Side-chain changes in a nanobody against ribosomal protein uL24

The target is large ribosomal subunit protein uL24 from Dehalococcoides mccartyi: MRLKKNDNVLVIAGKDKGKTGKVRYAYPRTDRVLVEGVNMIKRHSRAKGQAKQAGIIEREAPLHVSNLMLLCSKCNKPARIGSRELADGKSVRYCKSCNEVID

The starting binder is a nanobody, numbered sequentially along its chain: QVQLQESGGGLVQAGGSLRLSCTTSGRTFFIAAISWFRQAPGEEREFVGAIHVFFGRTYYADSVKGRFTISRDNAKNTFYLQMNSLKTEDTAVYYCAARNATYSDREGDYSYWGQGTQVTVSS

A model of the two together, with the target as the first chain:
């Protein structure tokens, strides 16, 4: 999975197509991410204690990365992510549209 | 977060043309759609047209289709409403609005609004 926490992304498919957001959390094993304000679901909360009330809350649900494209901070375009190896052997991500490193 | 400012309004004769500008600033990276609305005195705010910032598709209300065109500056911070073949019924305060989603023709779906610019079309 090439998307990381704090990446800006564009939703390219599904009910939220056209929305943008920041990746808040990544689940590499399932190729899913939480994107701020995207894929909102309503959940029934069974609160305990007086500070919490039972009711419906909204939160982001995991969204498969196939619905997303990176919004590159360097060229401000939706772009695919590539990988390249630096001279010290470390792998970095780059924007395939402008060829800039995005790590 | 996001700031919008319209400009370019004024008085124009029927049949004439006018170009409005909507300048965006702040956290503009998250603006996905820009729409124009207008409001004549005593009437509800009316959808005019929209552009999706990243997909580039444009949409227009039937009352303006073929006469109005939405575009953007190559510098990416300014959106335009080109109004041709103006009619007296186009007289209104024109607003630009923004949202982080595909366009909507409902004013209640927009989070960010400019202050408006007056367009007056005289006969």
């Amino acid at each position: 999975m090439r998307l990381k926490k704090n990446d800006n992304v564009l939703v390219i498919a599904g009910k939220d197509k056209g929305k943008t957001g920041k990746v808040r959390y990544a689940y590499p094993r399932t190729d899913r991410v939480l994107v701020e304000g995207v894929n909102m679901i309503k959940r029934h909360s069974r609160a305990k204690g007086q500070a919490k009330q039972a009711g419906i809350i909204e939160r982001e649900a995991p969204l498969h990365v196939s619905n997303l494209m990176l919004l590159c901070s360097k060229c401000n375009k939706p772009a695919r992510i590539g990988s390249r190896e630096l001279a010290d052997g470390k792998s970095v991500r780059y924007c395939k549209s402008c060829n800039e490193v995005i790590d | 977060q996001v700031q919008l400012q319209e400009s370019g309004g004024g008085l124009v004769q029927a049949g004439g043309s006018l170009r409005l500008s909507c300048t965006t600033s702040g956290r503009t990276f998250f603006i996905a759609a820009i729409s124009w609305f207008r409001q004549a005195p005593g009437e509800e705010r009316e959808f005019v047209g929209a552009i999706h910032v990243f997909f580039g598709r444009t949409y227009y209300a039937d009352s303006v289709k073929g006469r109005f065109t939405i575009s953007r500056d190559n510098a990416k911070n300014t959106f335009y409403l080109q109004m041709n073949s103006l009619k007296t019924e186009d007289t209104a305060v024109y607003y630009c609005a923004a949202r982080n989603a595909t366009y909507s023709d409902r004013e209640g779906d927009y989070s960010y609004w400019g202050q408006g610019t007056q367009v007056t079309v005289s006969s």

All structures and binding effects described here are predicted by computer, and none has been measured.

Phe55→Glu, in the binder's CDR2 loop, is predicted to weaken binding to the target. Neither the starting design nor this variant can be placed on the target with confidence, so no contact explains the result. Chemically, the change trades an aromatic ring for a flexible, charged side chain that prefers water. The starting design remains the reference, the best design so far and the one on which the next variant is built.

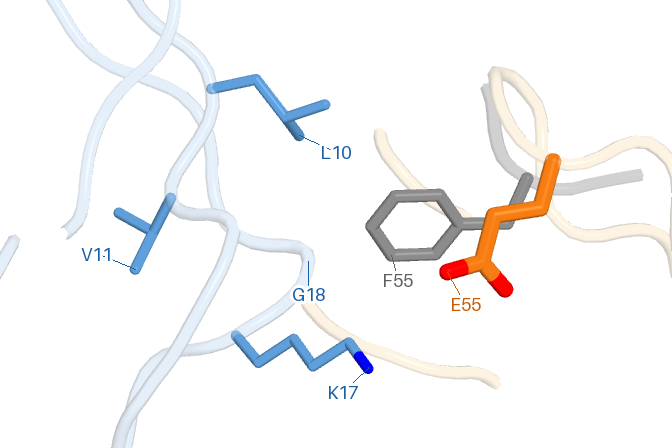
Phe55→Glu, with the old side chain in gray, the new one in orange, and target residues Leu10, Val11, Lys17 and Gly18 in blue. The close-ups each come from a single predicted structure, whose polar contacts are dashed; the description keeps to bonds found in a majority of the models.

In terms of binding the target, Phe30→Leu in CDR1 is expected to make the binder far superior to the reference. The nanobody, previously without a reliable placement, now takes up a defined position, although Leu30 itself only grazes the target's Thr20. So light a contact hardly accounts for so large a gain. Possibly leucine keeps the position hydrophobic while fitting where the larger ring does not. This variant becomes the reference.

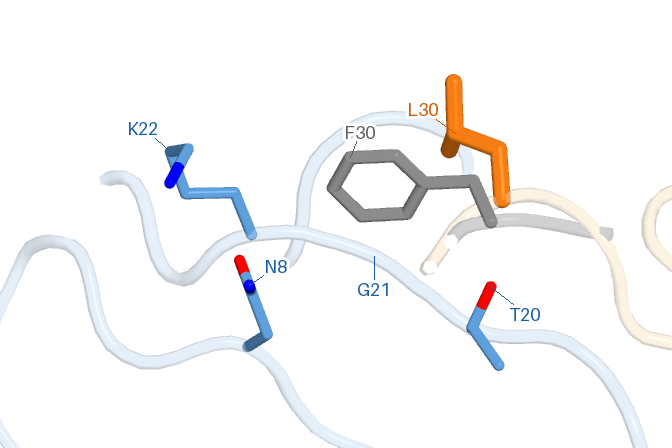
Phe30→Leu, shown with target residues Asn8, Thr20, Gly21 and Lys22.

A change is made at the neighboring CDR1 position: Phe29→Leu. The predicted outcome for binding is an improvement. Phe29 lies against the target's Asn8, Gly21 and Lys22, with its backbone hydrogen-bonded to Thr20. Leu29 keeps Asn8 but otherwise turns to Leu71, Ser73 and Asn76, while the binder's Leu30 takes over the backbone bond and settles against target Asn8 and Thr20. The rearrangement costs a salt bridge from binder Arg27 to target Glu36, as well as hydrogen bonds from binder Asn100 to target Thr20. Seating both leucines apparently outweighs these losses, and Leu29 is carried forward with Leu30.

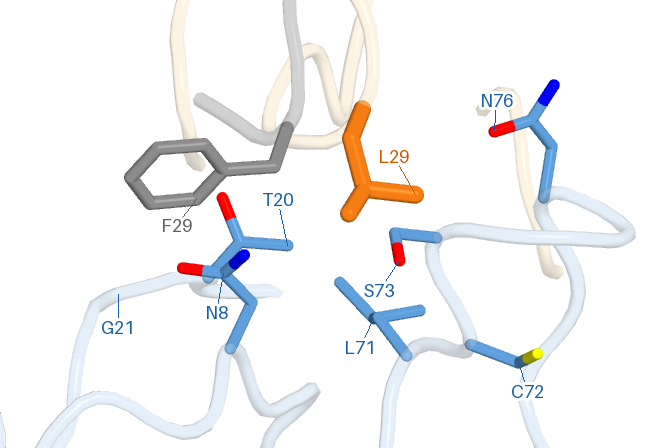
Phe29→Leu, shown with target residues Asn8, Thr20, Gly21, Leu71, Ser73 and Asn76.

Leu30→Asn greatly weakens predicted binding. Leu30 rests on the target's Asn8, Thr20 and Gly21, whereas asparagine only brushes Asn8 and Thr20, and the backbone bond to Thr20 passes to the binder's Leu29. In CDR3, Asn100 loses its backbone hydrogen bond to target Thr20, and Thr102 its bond to the backbone of target Lys17. Since asparagine is close to leucine in size, its polarity is the likely difficulty. The reference keeps Leu30.

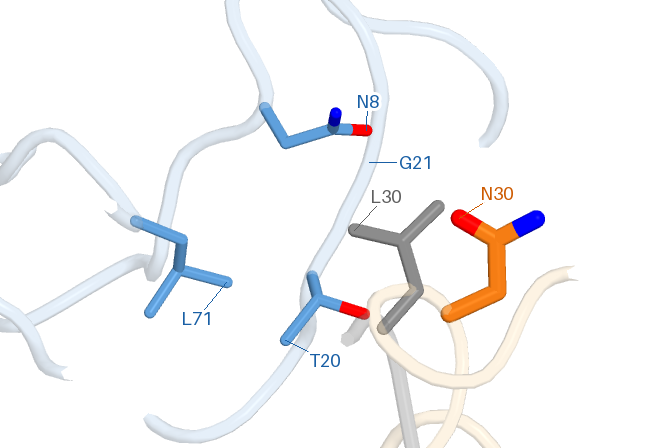
Leu30→Asn, shown with target residues Asn8, Thr20, Gly21 and Leu71.

Phe55→Asp is predicted to make the binder far inferior to the reference. In the reference, the Phe55 ring lies against the target's Leu10, Lys17 and Gly18; with aspartate, the model no longer finds a dependable binding arrangement. A nearby lysine might seem to invite an acid, but both acids tried here do worse than phenylalanine. The site probably rewards nonpolar contact more than it does a complementary charge, and Phe55 stays.

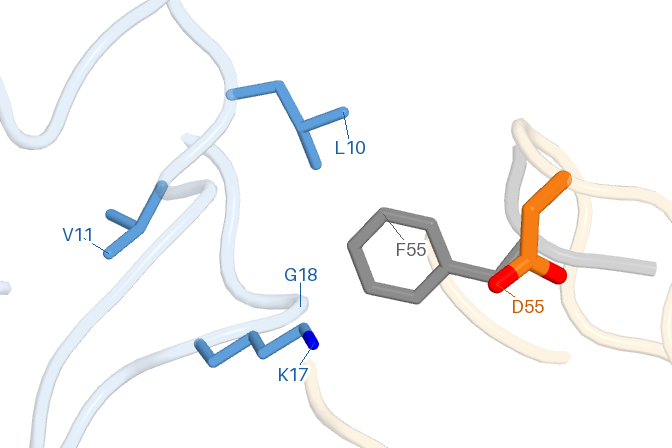
Phe55→Asp, shown with target residues Leu10, Val11, Lys17 and Gly18.

In CDR1, the binder receives the change Leu29→Asp. The computed outcome for binding is a steep decline. Leu29 fits against the target's Asn8, Leu71, Ser73 and Asn76, but the aspartate variant has no trustworthy position on the target. Although most of those neighbors are polar, a carboxylate lodged beside Leu71 would presumably give up water without adequate compensation. Leu29 is retained.

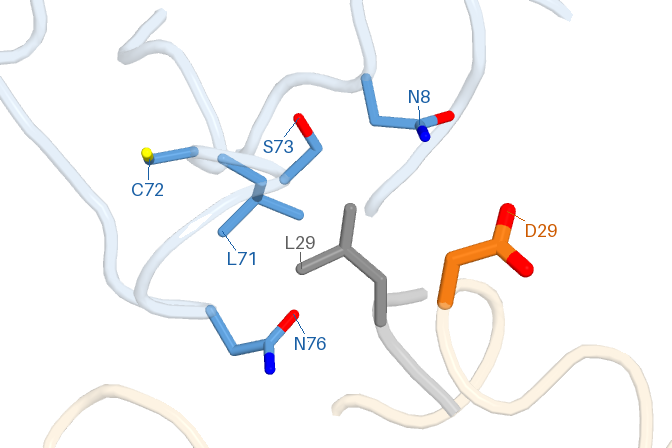
Leu29→Asp, shown with target residues Asn8, Leu71, Cys72, Ser73 and Asn76.

Arg27→Tyr, also in CDR1, leaves predicted binding essentially unchanged. Neither side chain holds a lasting contact with the target, which is probably why a positive charge can be exchanged for an aromatic ring with so little effect. The reference keeps Arg27.

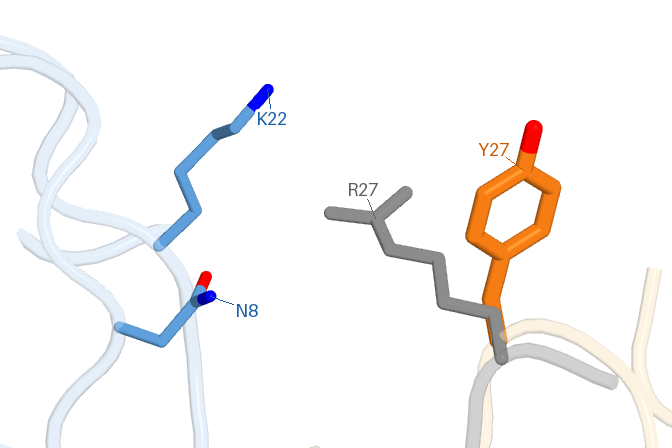
Arg27→Tyr, shown with target residues Asn8 and Lys22.

For binding the target, Ala101→Gly in CDR3 is expected to put the binder about on par with the reference. Alanine leans on the target's Lys19, while glycine, lacking the methyl group, only skims Gly18 and Lys19. Elsewhere, binder Leu29 leaves target Leu71, Ser73 and Asn76 to lie against Thr20 and form a backbone hydrogen bond with it, and binder Arg27 regains its salt bridge to target Glu36. The gains and losses appear to cancel, and the change is not carried forward.

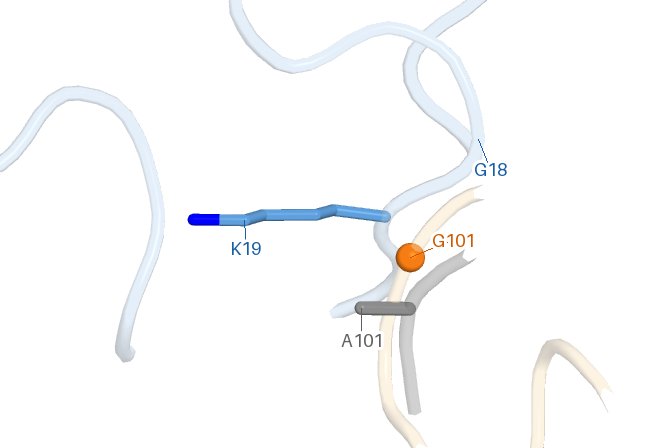
Ala101→Gly, shown with target residues Gly18 and Lys19.

A change is made in CDR2: Phe54→Tyr. The modelled outcome is an improvement in binding. Both rings sit against the same target residues, Leu10, Thr20, Leu71 and Pro78, so the contacts do not explain the gain. Tyrosine may preserve the fit to this largely hydrophobic patch while offering a more polar edge to water. The variant becomes the reference, which now carries Leu29, Leu30 and Tyr54.

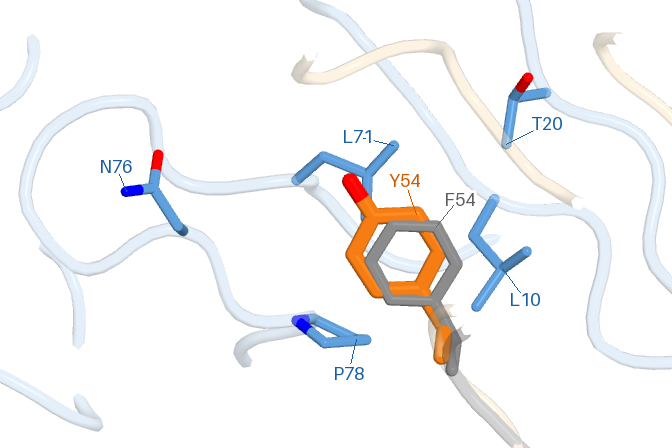
Phe54→Tyr, shown with target residues Leu10, Thr20, Leu71, Asn76 and Pro78.

Leu29→Arg in CDR1 is predicted to weaken binding severely. Of leucine's partners on the target, arginine keeps only Asn8, giving up Leu71, Ser73 and Asn76, and its backbone bonds to Thr20. The binder's Leu30 loses that bond along with its hold on target Asn8 and Thr20, and new hydrogen bonds from binder Asn100 to Thr20 do not make up the difference. The pattern resembles that seen with Phe29, suggesting that a large side chain here unseats its neighbor. Leu29 stays.

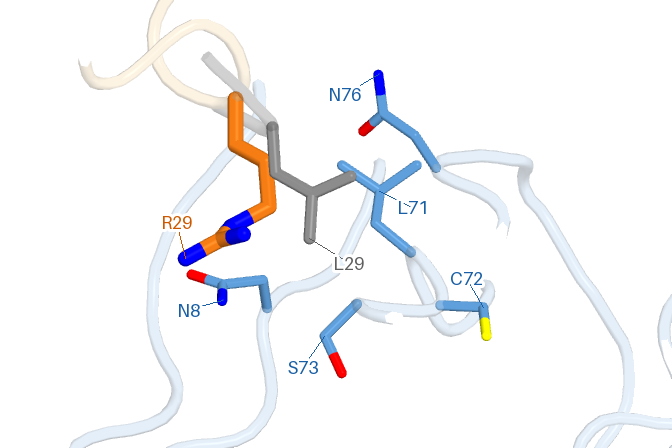
Leu29→Arg, shown with target residues Asn8, Leu71, Cys72, Ser73 and Asn76.

Ala32→Ser, further along CDR1, is computed to make the binder much inferior to the reference. Alanine makes only faint contact with the target's Gly18 and Thr20, whereas serine forms a hydrogen bond to the backbone of Gly18. The contacts alone give no reason for a decline. One possibility is that the hydroxyl costs more to remove from water and accommodate than its new bond returns. The reference keeps Ala32.

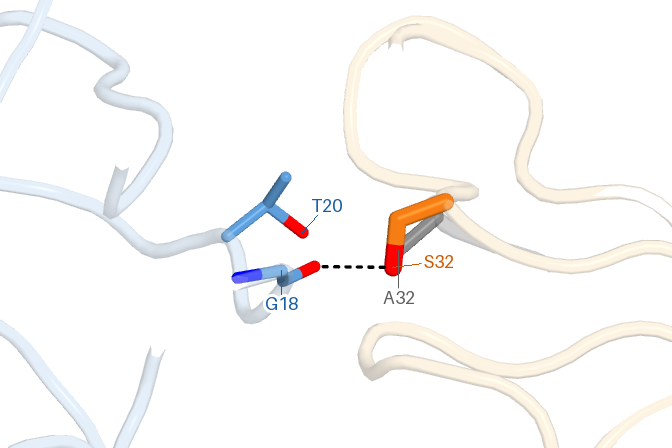
Ala32→Ser, shown with target residues Gly18 and Thr20.

The binder's CDR2 receives the change Phe55→Ile. The predicted result is a large decline in binding. Phenylalanine covers the target's Leu10, Lys17 and Gly18, but isoleucine maintains no consistent contact with the target. Taken with the glutamate and aspartate variants, this suggests that hydrophobicity alone is insufficient and that the site needs the reach and flat face of a ring. Phe55 is retained.

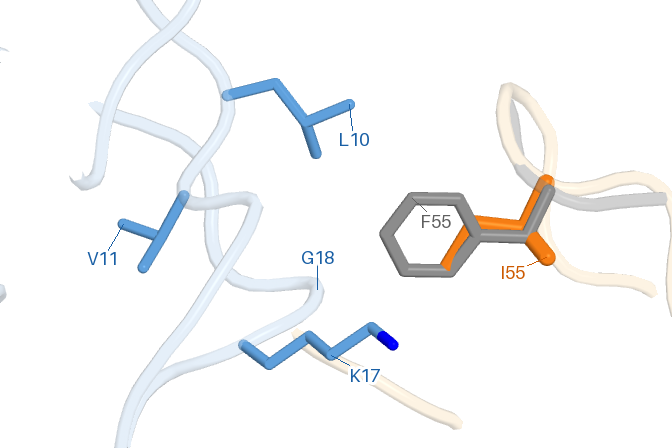
Phe55→Ile, shown with target residues Leu10, Val11, Lys17 and Gly18.

Tyr54→Trp, in the same loop, weakens modelled binding to the target. The larger ring still meets the target's Leu10, Leu71 and Pro78, but it exchanges Thr20 for Asn76. An aromatic group thus remains on the hydrophobic patch, although its extra bulk seems to shift it away from Thr20, which both phenylalanine and tyrosine reach. Tyr54 stays in the reference.

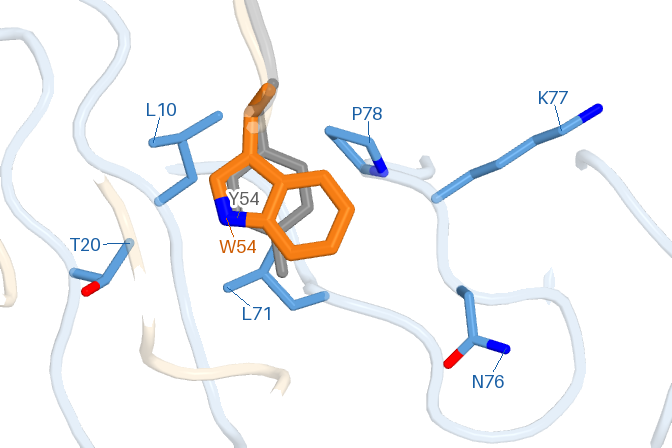
Tyr54→Trp, shown with target residues Leu10, Thr20, Leu71, Asn76, Lys77 and Pro78.

In terms of binding, Tyr54→Arg is expected to leave the binder far behind the reference. Tyrosine is seated among the target's Leu10, Thr20, Leu71 and Pro78, whereas with arginine the placement of the whole nanobody becomes uncertain. A flexible, charged side chain is probably a poor partner for a leucine and proline surface that each of the aromatic residues can occupy. The change is not kept.

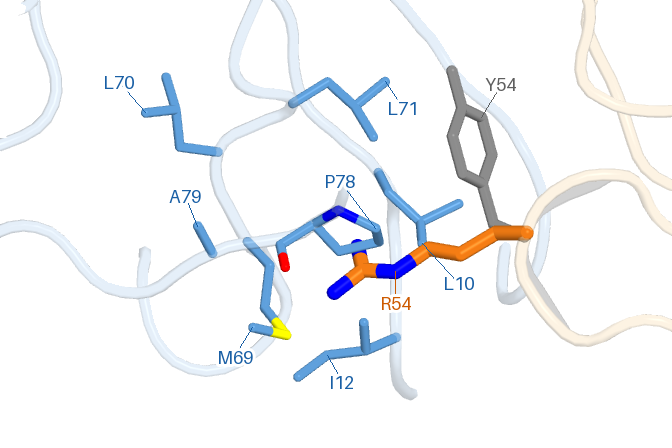
Tyr54→Arg, with the variant superimposed on the reference pose, shown with target residues Leu10, Ile12, Met69, Leu70, Leu71, Pro78 and Ala79.

A change is made in CDR1: Leu30→Ser. The computed outcome for binding is a sharp decline. Serine preserves the backbone hydrogen bond to the target's Thr20 but loses leucine's close fit against Asn8, Thr20 and Gly21, and binder Leu29 also parts from target Leu71. The backbone bond is evidently not enough. With phenylalanine, asparagine and serine all faring much worse than leucine, the position appears to need a nonpolar side chain of moderate size. Leu30 remains.

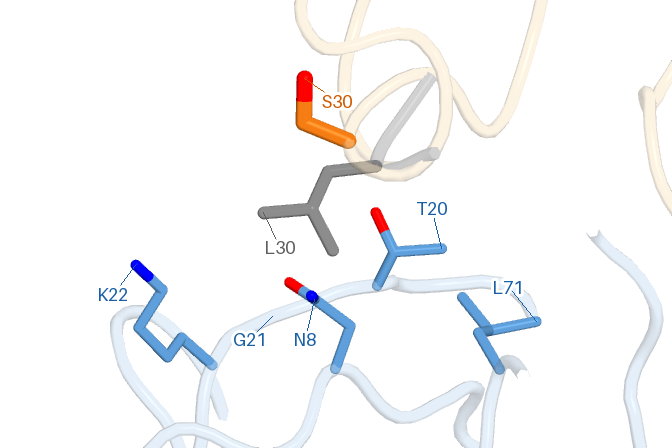
Leu30→Ser, shown with target residues Asn8, Thr20, Gly21, Lys22 and Leu71.

Asn100→Lys in CDR3 is predicted to weaken binding greatly. Asn100 pairs with the target's Thr20 through a hydrogen bond between the two backbones, and the lysine variant cannot be reliably positioned at all. Lysine has the same backbone groups, so that bond does not by itself explain the result. Its longer side chain may crowd the interface or reshape the loop, and its charge may be unwelcome near the target's Lys17, Lys19 and Lys22. The reference keeps Asn100.

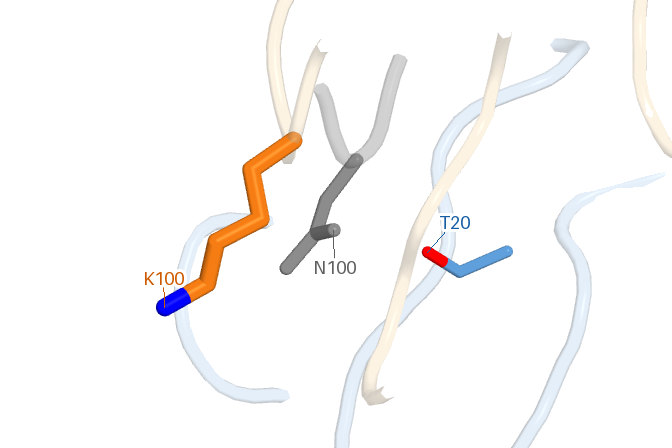
Asn100→Lys, with the variant superimposed on the reference pose, shown with target residue Thr20.

The best design of the series combines Phe29→Leu, Phe30→Leu and Phe54→Tyr. It is predicted to bind far better than the starting design, and its interface is modelled with confidence.

Its sequence is: QVQLQESGGGLVQAGGSLRLSCTTSGRTLLIAAISWFRQAPGEEREFVGAIHVYFGRTYYADSVKGRFTISRDNAKNTFYLQMNSLKTEDTAVYYCAARNATYSDREGDYSYWGQGTQVTVSS

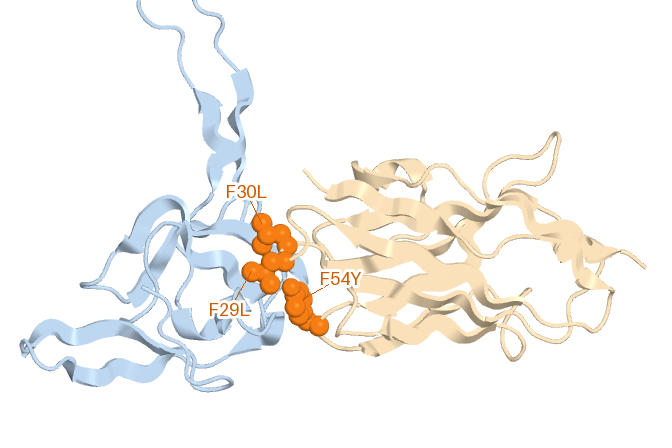
The whole final complex, with the target in pale blue, the binder in pale orange, and the side chains that differ from the start as orange spheres.

The predictions favor a binder that follows the target's segment from Lys17 to Gly21 and covers the adjoining hydrophobic patch of Leu10, Leu71 and Pro78. In CDR1 they favor leucine at both 29 and 30, the first reaching target Leu71 and the second lying on Thr20 and Gly21, together with a small nonpolar alanine at 32. In CDR2 they favor aromatic rings: phenylalanine at 55, and tyrosine ahead of phenylalanine or tryptophan at 54. Hydrogen bonds complete the fit, from the backbones of binder Leu30 and Asn100 to target Thr20 and from binder His52 to the backbone of target Gly18. The binder's Thr102 also rests on that glycine, although neither it nor His52 is varied here.

Binder positions 27 and 101 tolerate the changes tried. The predictions argue against acids at 29 or 55, arginine at 29 or 54, lysine at 100, phenylalanine in place of either leucine, isoleucine at 55, and small polar side chains at 30 or 32, even where such a change preserves or adds a hydrogen bond.